The target is glutathione S-transferase GstB from Gammaproteobacteria.

Target sequence: MKLYTIVGSPNSRKVLAVIDHIGLDVEVEYLDLAAGDTQQPGYMALNPNAMVPTLVDGDLTLWESNAIIQYIADKAGADELYPKDLAQRADIARWQCW

Starting minibinder sequence: GIEEVIEVIEKAKKLSESTKEEFKRLLKLLEESGLANEKSLKKVKAMVEHLKKHPKNPLIGTVANRYLVIYNGKDIKIYEI

Folding the sequences together gives this model.
């Protein structure tokens, strides 16, 4: 799986910290904002907002850092971070949105 | 202020000593980086108060757009982002 990011992006750094915490092996591609990399048609096909981060995992293309965090935690079986209990999952989600 | 949040941390008996020490370290980091203000201190206080009630609940949250708190219901890590 591959993560598109930009140096200094707070939302990308949040995802990268969770990846490191879980210990996932994720390919990281750094885009160049000044070169207009996020404005290219190829990238905008992945993220229509022309923003980072964007995760690609096989046929899945996923943007929104909080959604990416939930996806990678569930895929890795990191139940200590994202338990299966509905109330706890809602609680984790809201703290990310603060 | 910061003294109020320190008192809340110290009274959180259901949290481990290492968790309490990490929250105190977060307060020190906020102070040293000039980010200890009403908004950031309110959020740290709210995190600790929440975990006092739900010490086994995980928490993932940012403070001052600079520090990421990851709590897994037992252990805590703070990342600079």
């Amino acid at each position: 799986m591959k993560l598109y990011t930009i140096v200094g992006s707070p939302n990308s750094r949040k995802v990268l910290a969770v990846i490191d915490h879980i210990g996932l092996d994720v390919e990281v591609e750094y885009l160049d904002l000044a070169a207009g990399d996020t404005q290219q048609p190829g990238y905008m096909a992945l993220n229509p907002n022309a923003m980072v981060p964007t995760l690609v995992d096989g046929d899945l293309t996923l943007w929104e850092s909080n959604a990416i965090i939930q996806y990678i935690a569930d895929k890795a079986g990191a139940d200590e971070l994202y338990p299966k209990d509905l109330a706890q999952r809602a609680d984790i989600a809201r703290w990310q949105c603060w | 202020g910061i003294e109020e949040v320190i008192e809340v941390i110290e009274k959180a008996k259901k949290l481990s000593e290492s968790t309490k020490e990490e929250f105190k370290r977060l307060l020190k980091l906020l102070e040293e980086s000039g980010l200890a203000n009403e908004k950031s201190l309110k959020k740290v206080k709210a995190m600790v108060e929440h975990l006092k009630k739900h010490p086994k609940n995980p928490l993932i949250g940012t403070v001052a757009n600079r520090y990421l708190v990851i709590y897994n219901g037992k252990d805590i890590k703070i990342y600079e982002i």

All structures and outcomes here are computed, so "better" and "worse" refer to predicted interfaces, not measured affinities.

The first variant combines the binder swaps p.Leu68Arg and p.Tyr71Ile, and is predicted to bind worse than the starting design. Arg68 keeps leucine's contact with target Lys14, reaches Ala17 and hydrogen-bonds to Gln96, while position 71 only grazes target Leu81 before and after. Elsewhere, binder Ile81 loses its backbone hydrogen bond to target Arg13. Neither swap can be blamed alone, and the start remains the current lead.

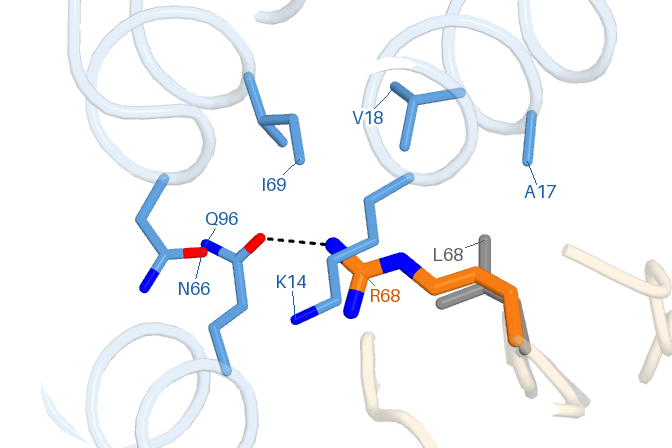
The p.Leu68Arg swap near target Lys14, Ala17 and Gln96, with the old side chain gray, the new one orange and target residues blue. The close-ups each come from a single predicted structure, whose polar contacts are dashed; the discussion ignores those that don't recur across predictions.

With the loop swap p.Asn57Gln, the binder is predicted to bind better. Asparagine already hydrogen-bonds to target Gln88 and Asp91. Glutamine keeps both bonds, adds one to the backbone of Gln88 and rests against both residues. Its extra methylene probably lets the same amide fit more closely. This variant becomes the current lead.

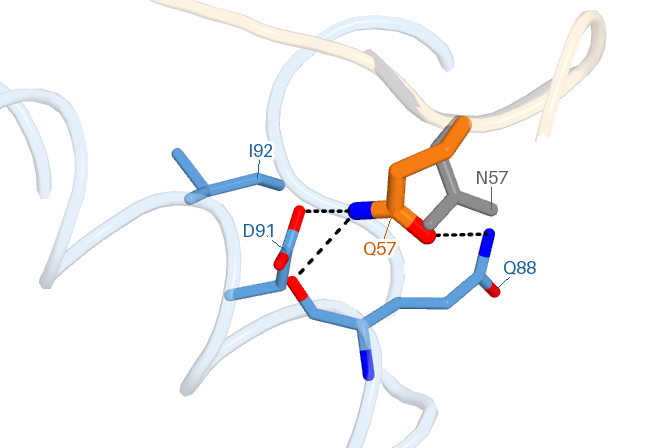
The p.Asn57Gln swap beside target Gln88 and Asp91.

Pairing p.Ala46Lys with p.Ile60Gln gives a variant predicted to bind worse. In the third helix, Ala46 touches target Trp95 and Trp98, whereas lysine keeps only Trp98. In the first strand, Ile60 lies against target Leu81, Tyr82, Ile92 and Gln96. Glutamine makes new hydrogen bonds but gives up some of that packing and the backbone pairing with Gln96, perhaps a poor trade in so nonpolar a spot.

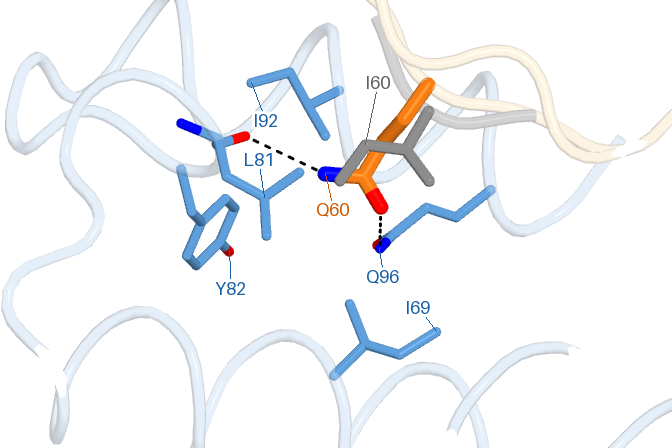
The p.Ile60Gln swap among target Leu81, Tyr82, Ile92 and Gln96.

The swap p.Tyr79Gly, in the third strand, is predicted to bind worse. Tyrosine covers target Ala17 and His21 and hydrogen-bonds to the histidine, while glycine makes no lasting contact. A new salt bridge from binder Lys77 to target Asp20 apparently cannot replace the ring.

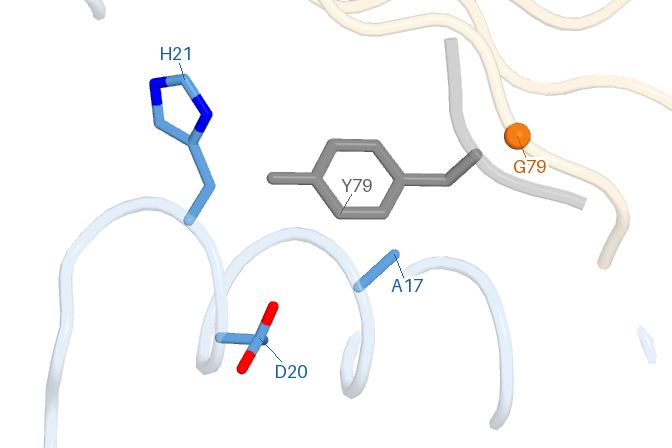
The p.Tyr79Gly swap next to target Ala17, Asp20 and His21.

Together, p.Gly61Ala and p.Tyr67Asn are predicted to bind better. The contacts do not explain this: position 61 only brushes target Trp95, and position 67 has no steady partner before or after. Alanine might stiffen the first strand, but the two effects cannot be separated. Both swaps enter the current lead.

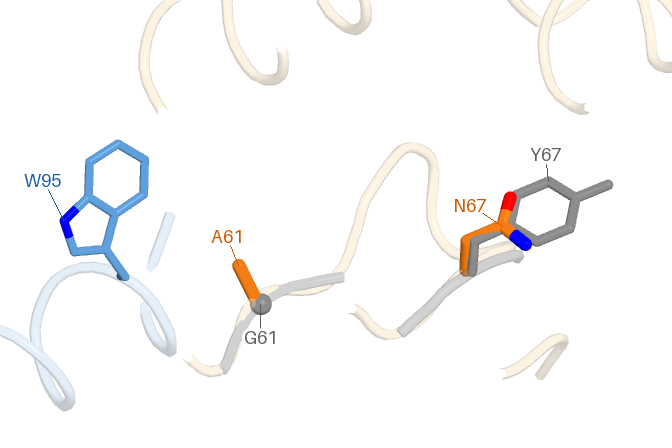
The p.Gly61Ala and p.Tyr67Asn swaps, with target Trp95.

At the binder's C-terminus, p.Ile81Gln is predicted to bind much worse. Isoleucine lies against target Arg13 and Lys14, and glutamine retains only Arg13. Binder Tyr79 also trades its hydrogen bond to target His21 for one to Asp20. Arginine and lysine have long hydrocarbon stems, which may suit a nonpolar neighbor better than an amide.

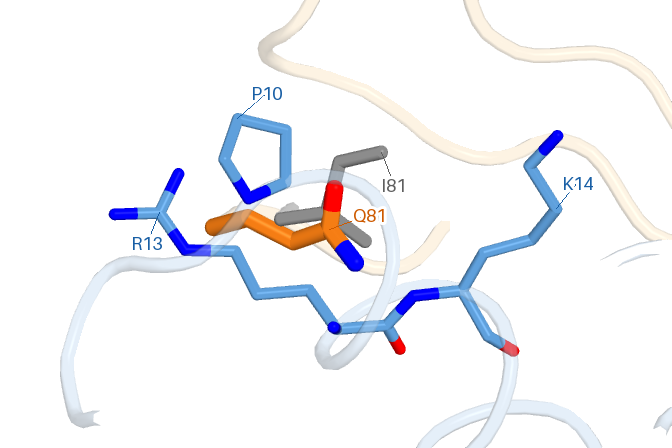
The p.Ile81Gln swap by target Arg13 and Lys14.

A variant carrying p.Leu59Tyr and p.Ile60Gln is predicted to bind much worse. In the current lead, Leu59 meets target Trp95, and Ile60 meets Leu81, Ile92 and Gln96. The variant cannot be placed reliably on the target, so its contacts are unknown. Added bulk and polarity may disrupt this strand, though either swap could be responsible.

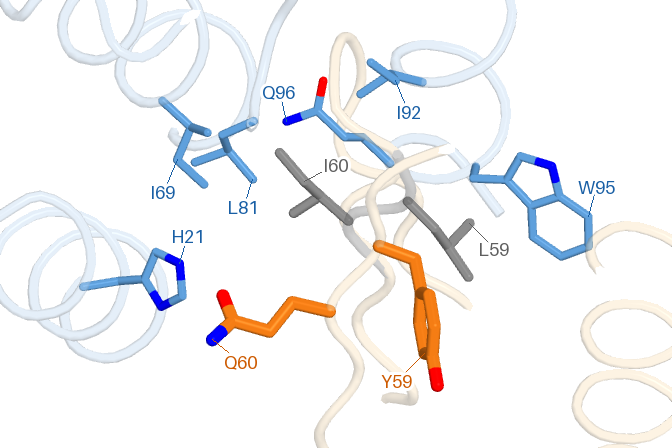
The p.Leu59Tyr and p.Ile60Gln swaps laid onto the earlier design's pose, near target Ile92, Trp95 and Gln96.

Next comes p.Ile70Leu in the second strand, which is predicted to bind better. Isoleucine in the current lead contacts only target His21, whereas leucine also reaches Val18 and Leu81. Branching one carbon farther from the backbone seems to fit this patch more fully. Binder His50 also gains a hydrogen bond to target Trp95. Leu70 is carried forward.

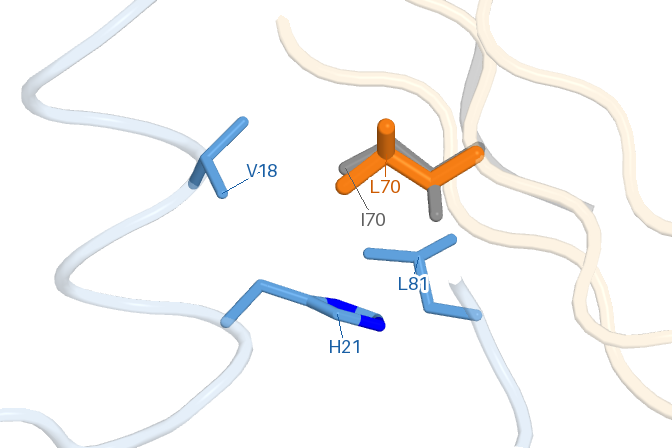
The p.Ile70Leu swap among target Val18, His21 and Leu81.

When p.Lys43Met and p.His50Asp are made together in the third helix, the variant is predicted to bind much worse. Methionine touches target Trp95 and Trp98 but lacks lysine's hydrogen bond to the Trp98 backbone. Asp50 loses histidine's bonds to target Asp91 and Trp95, and its negative charge may repel Asp91. Binder Ile60's backbone pairing with target Gln96 also disappears. Both swaps are plausible culprits.

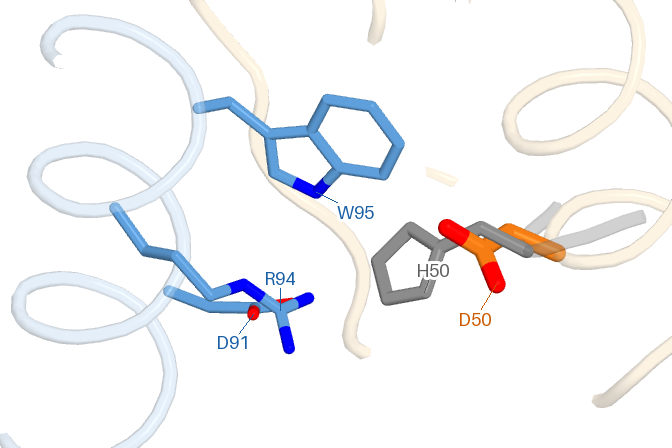
The p.His50Asp swap near target Asp91, Arg94 and Trp95.

The loop swap p.Asn72Arg is predicted to bind much worse. Asparagine simply rests against target Glu80, while arginine adds a salt bridge to it and a hydrogen bond to His21. However, binder His50 and Gln57 each lose a hydrogen bond elsewhere. The long side chain may gain its local partners by shifting the whole binder.

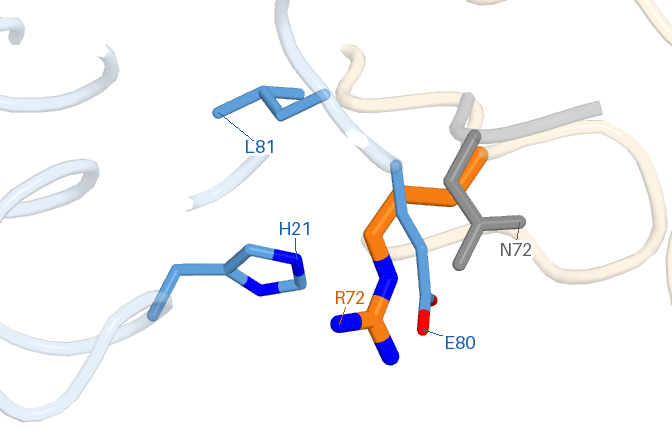
The p.Asn72Arg swap beside target His21 and Glu80.

Made alone, p.Tyr71Ser is predicted to bind worse. Both residues at this second-strand position hardly reach the target, yet binder Ala46 loses its contact with target Trp95, and His50 its hydrogen bond there. Tyrosine may support the binder's own fold, which would also fit the earlier variant containing Ile71.

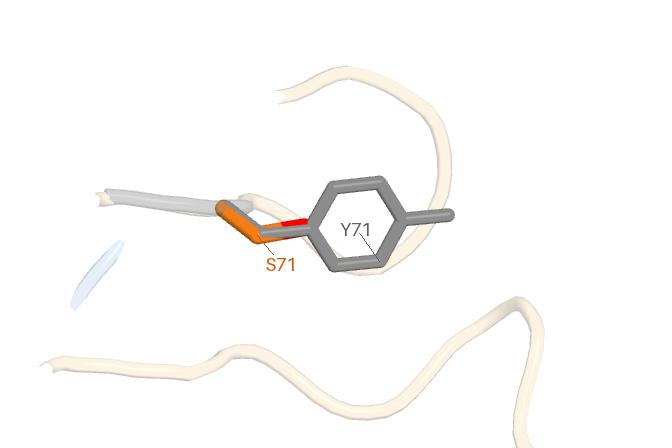
The p.Tyr71Ser swap, with no target residue close enough to be drawn.

The combination of p.Lys43Leu and p.Ile60Met is predicted to bind much worse. Leu43 touches target Trp95 and Trp98 but, like methionine there, cannot bond to the Trp98 backbone. Met60 preserves isoleucine's contacts and adds target Ile69 and Tyr82. The lost hydrogen bond or crowding at position 60 could be the cause, so extra contacts are no guarantee of improvement.

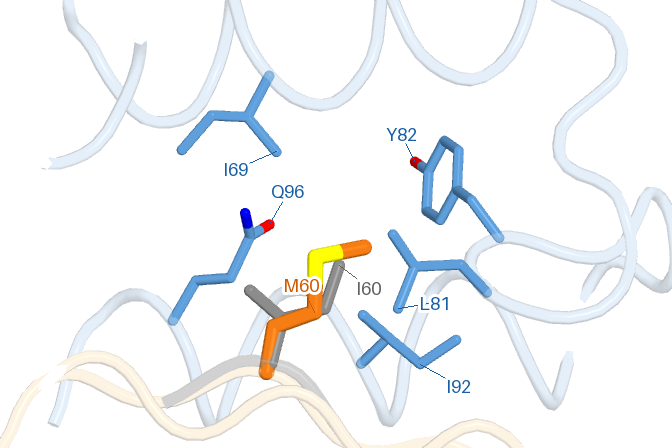
The p.Ile60Met swap among target Ile69, Leu81, Tyr82, Ile92 and Gln96.

With p.His50Asn and p.Asn67Asp, the variant is predicted to bind about as well as the current lead, which is retained. Asn50 stays against target Trp95 without histidine's hydrogen bonds, and position 67 still has no steady partner. Those bonds therefore look dispensable. The earlier Asp50 variant more likely suffered from its charge, its lost packing or the accompanying loss of Lys43.

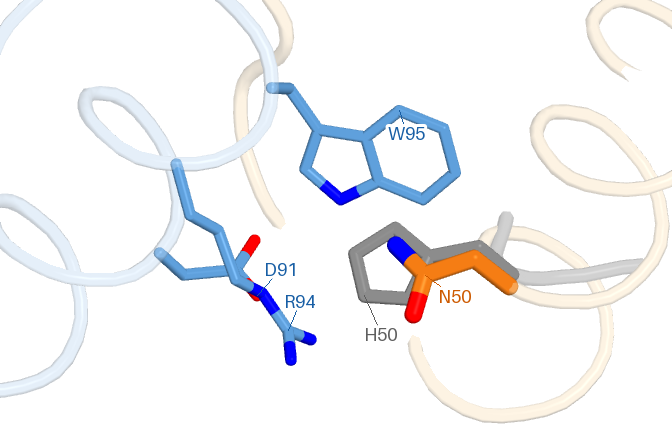
The p.His50Asn swap near target Asp91 and Trp95.

Tried again, now alongside Leu70, p.Ile81Gln is predicted to bind much worse. Glutamine makes a backbone hydrogen bond to target Arg13 this time, but again loses isoleucine's contact with Lys14. The same result in two backgrounds strengthens the case for a nonpolar side chain here.

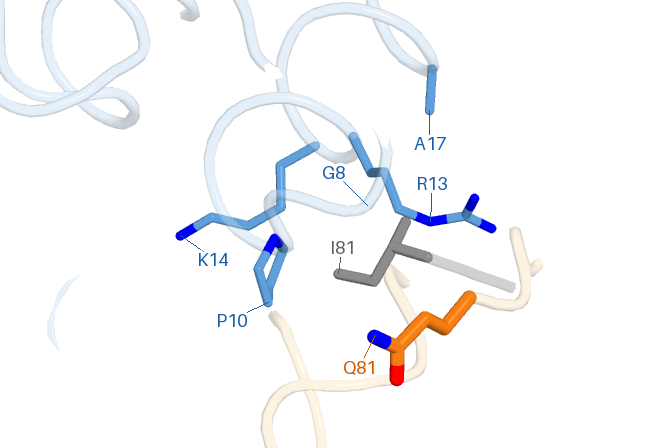
The p.Ile81Gln swap with target Pro10, Arg13, Lys14 and Ala17.

Shortening a loop side chain with p.Gln57Ala yields a variant predicted to bind worse. Glutamine's hydrogen bonds and packing with target Gln88 and Asp91 give way to a faint touch on Asp91. Taken with the asparagine comparison, this suggests that both reach and a polar tip matter.

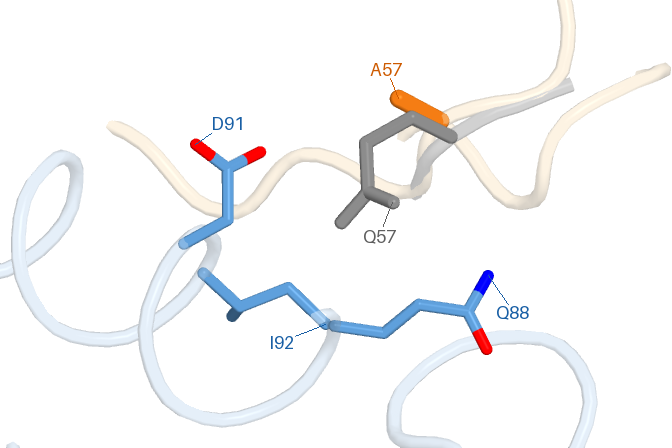
The p.Gln57Ala swap beside target Gln88 and Asp91.

The first-strand swap p.Leu59Ile is predicted to bind about the same. Both isomers lie against target Trp95, whose broad ring seems to accept either branching pattern. The current lead keeps leucine.

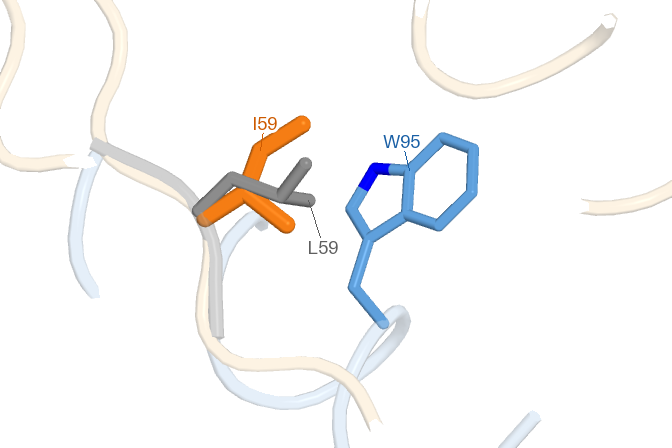
The p.Leu59Ile swap next to target Trp95.

For p.Asn65Asp, predicted binding is essentially unchanged. This loop position only skims target Pro10 with either residue, so the added charge probably has little to act on. The swap is not kept.

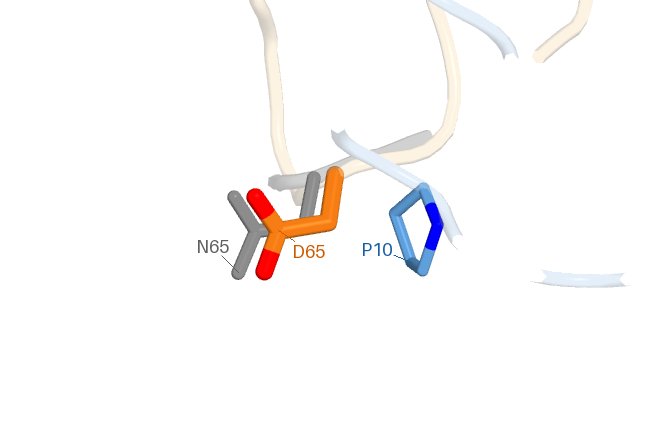
The p.Asn65Asp swap near target Pro10.

In the third helix, p.Met47Arg is predicted to bind much worse. Methionine sits against target Trp95. Arginine keeps that contact, reaches Trp98 and hydrogen-bonds to its backbone. Meanwhile binder Lys43 loses its own bond to that backbone, and Ile60 its pairing with target Gln96. Arginine appears to displace an existing interaction and unsettle the strand.

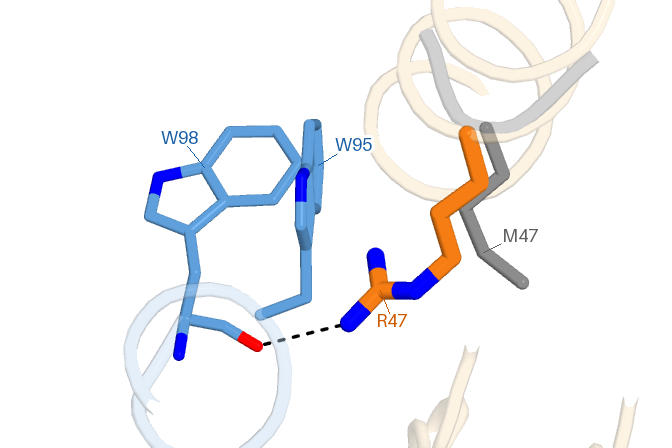
The p.Met47Arg swap beside target Trp95 and Trp98.

The charge-preserving swap p.Lys43Arg is predicted to bind worse. Arginine still touches target Trp98, but its hydrogen bond goes to the backbone of Trp95 instead of Trp98, and binder Ile60 again loses its pairing with target Gln96. Positive charge alone seems insufficient, so lysine's particular geometry probably matters.

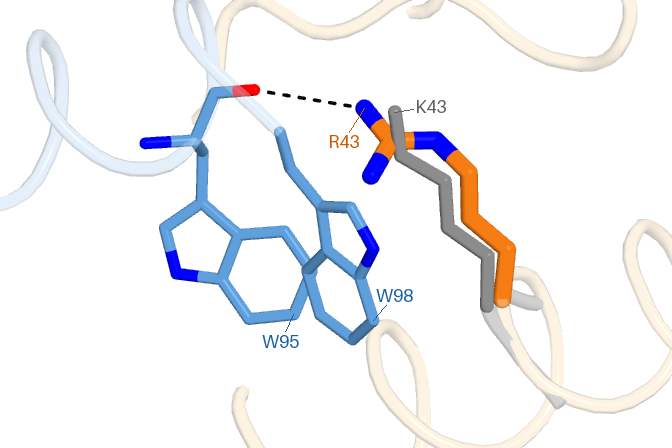
The p.Lys43Arg swap beside target Trp95 and Trp98.

The best design overall carries p.Asn57Gln, p.Gly61Ala, p.Tyr67Asn and p.Ile70Leu. It has a confidently modelled interface and is predicted to bind much better than the start.

Final sequence: GIEEVIEVIEKAKKLSESTKEEFKRLLKLLEESGLANEKSLKKVKAMVEHLKKHPKQPLIATVANRNLVLYNGKDIKIYEI

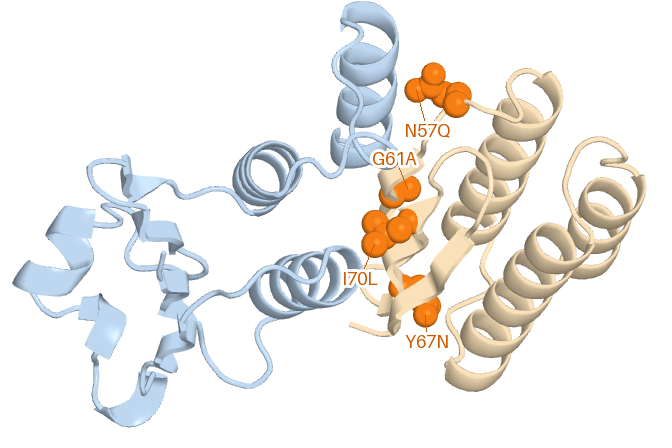
The final complex, with the target pale blue, the binder pale orange and side chains that differ from the start as orange spheres.

Around target Trp95 and Trp98, the predictions favor nonpolar cover from binder Ala46, Met47 and leucine or isoleucine at 59, with Lys43 bonding to the Trp98 backbone. Histidine or neutral asparagine appears to serve at binder position 50. Target Gln88 and Asp91 are best met by glutamine at 57. Beside it, binder Pro58 and Ile60 cover target Leu81 and Ile92, and Ile60 pairs its backbone with target Gln96, although Ile60 is only ever changed in double swaps.

Along the target helix running from Arg13 to His21, the predictions favor leucine at binder position 70, tyrosine at 79 and isoleucine at 81. They also favor keeping binder Tyr71 and the Ala61 and Asn67 pair, despite little direct contact. They disfavor arginine at 43, 47 or 72, glutamine at 81, and stripping the side chains from 57 or 79. On this target, a new hydrogen bond or salt bridge is a poor bargain in the predictions when it costs established contacts elsewhere.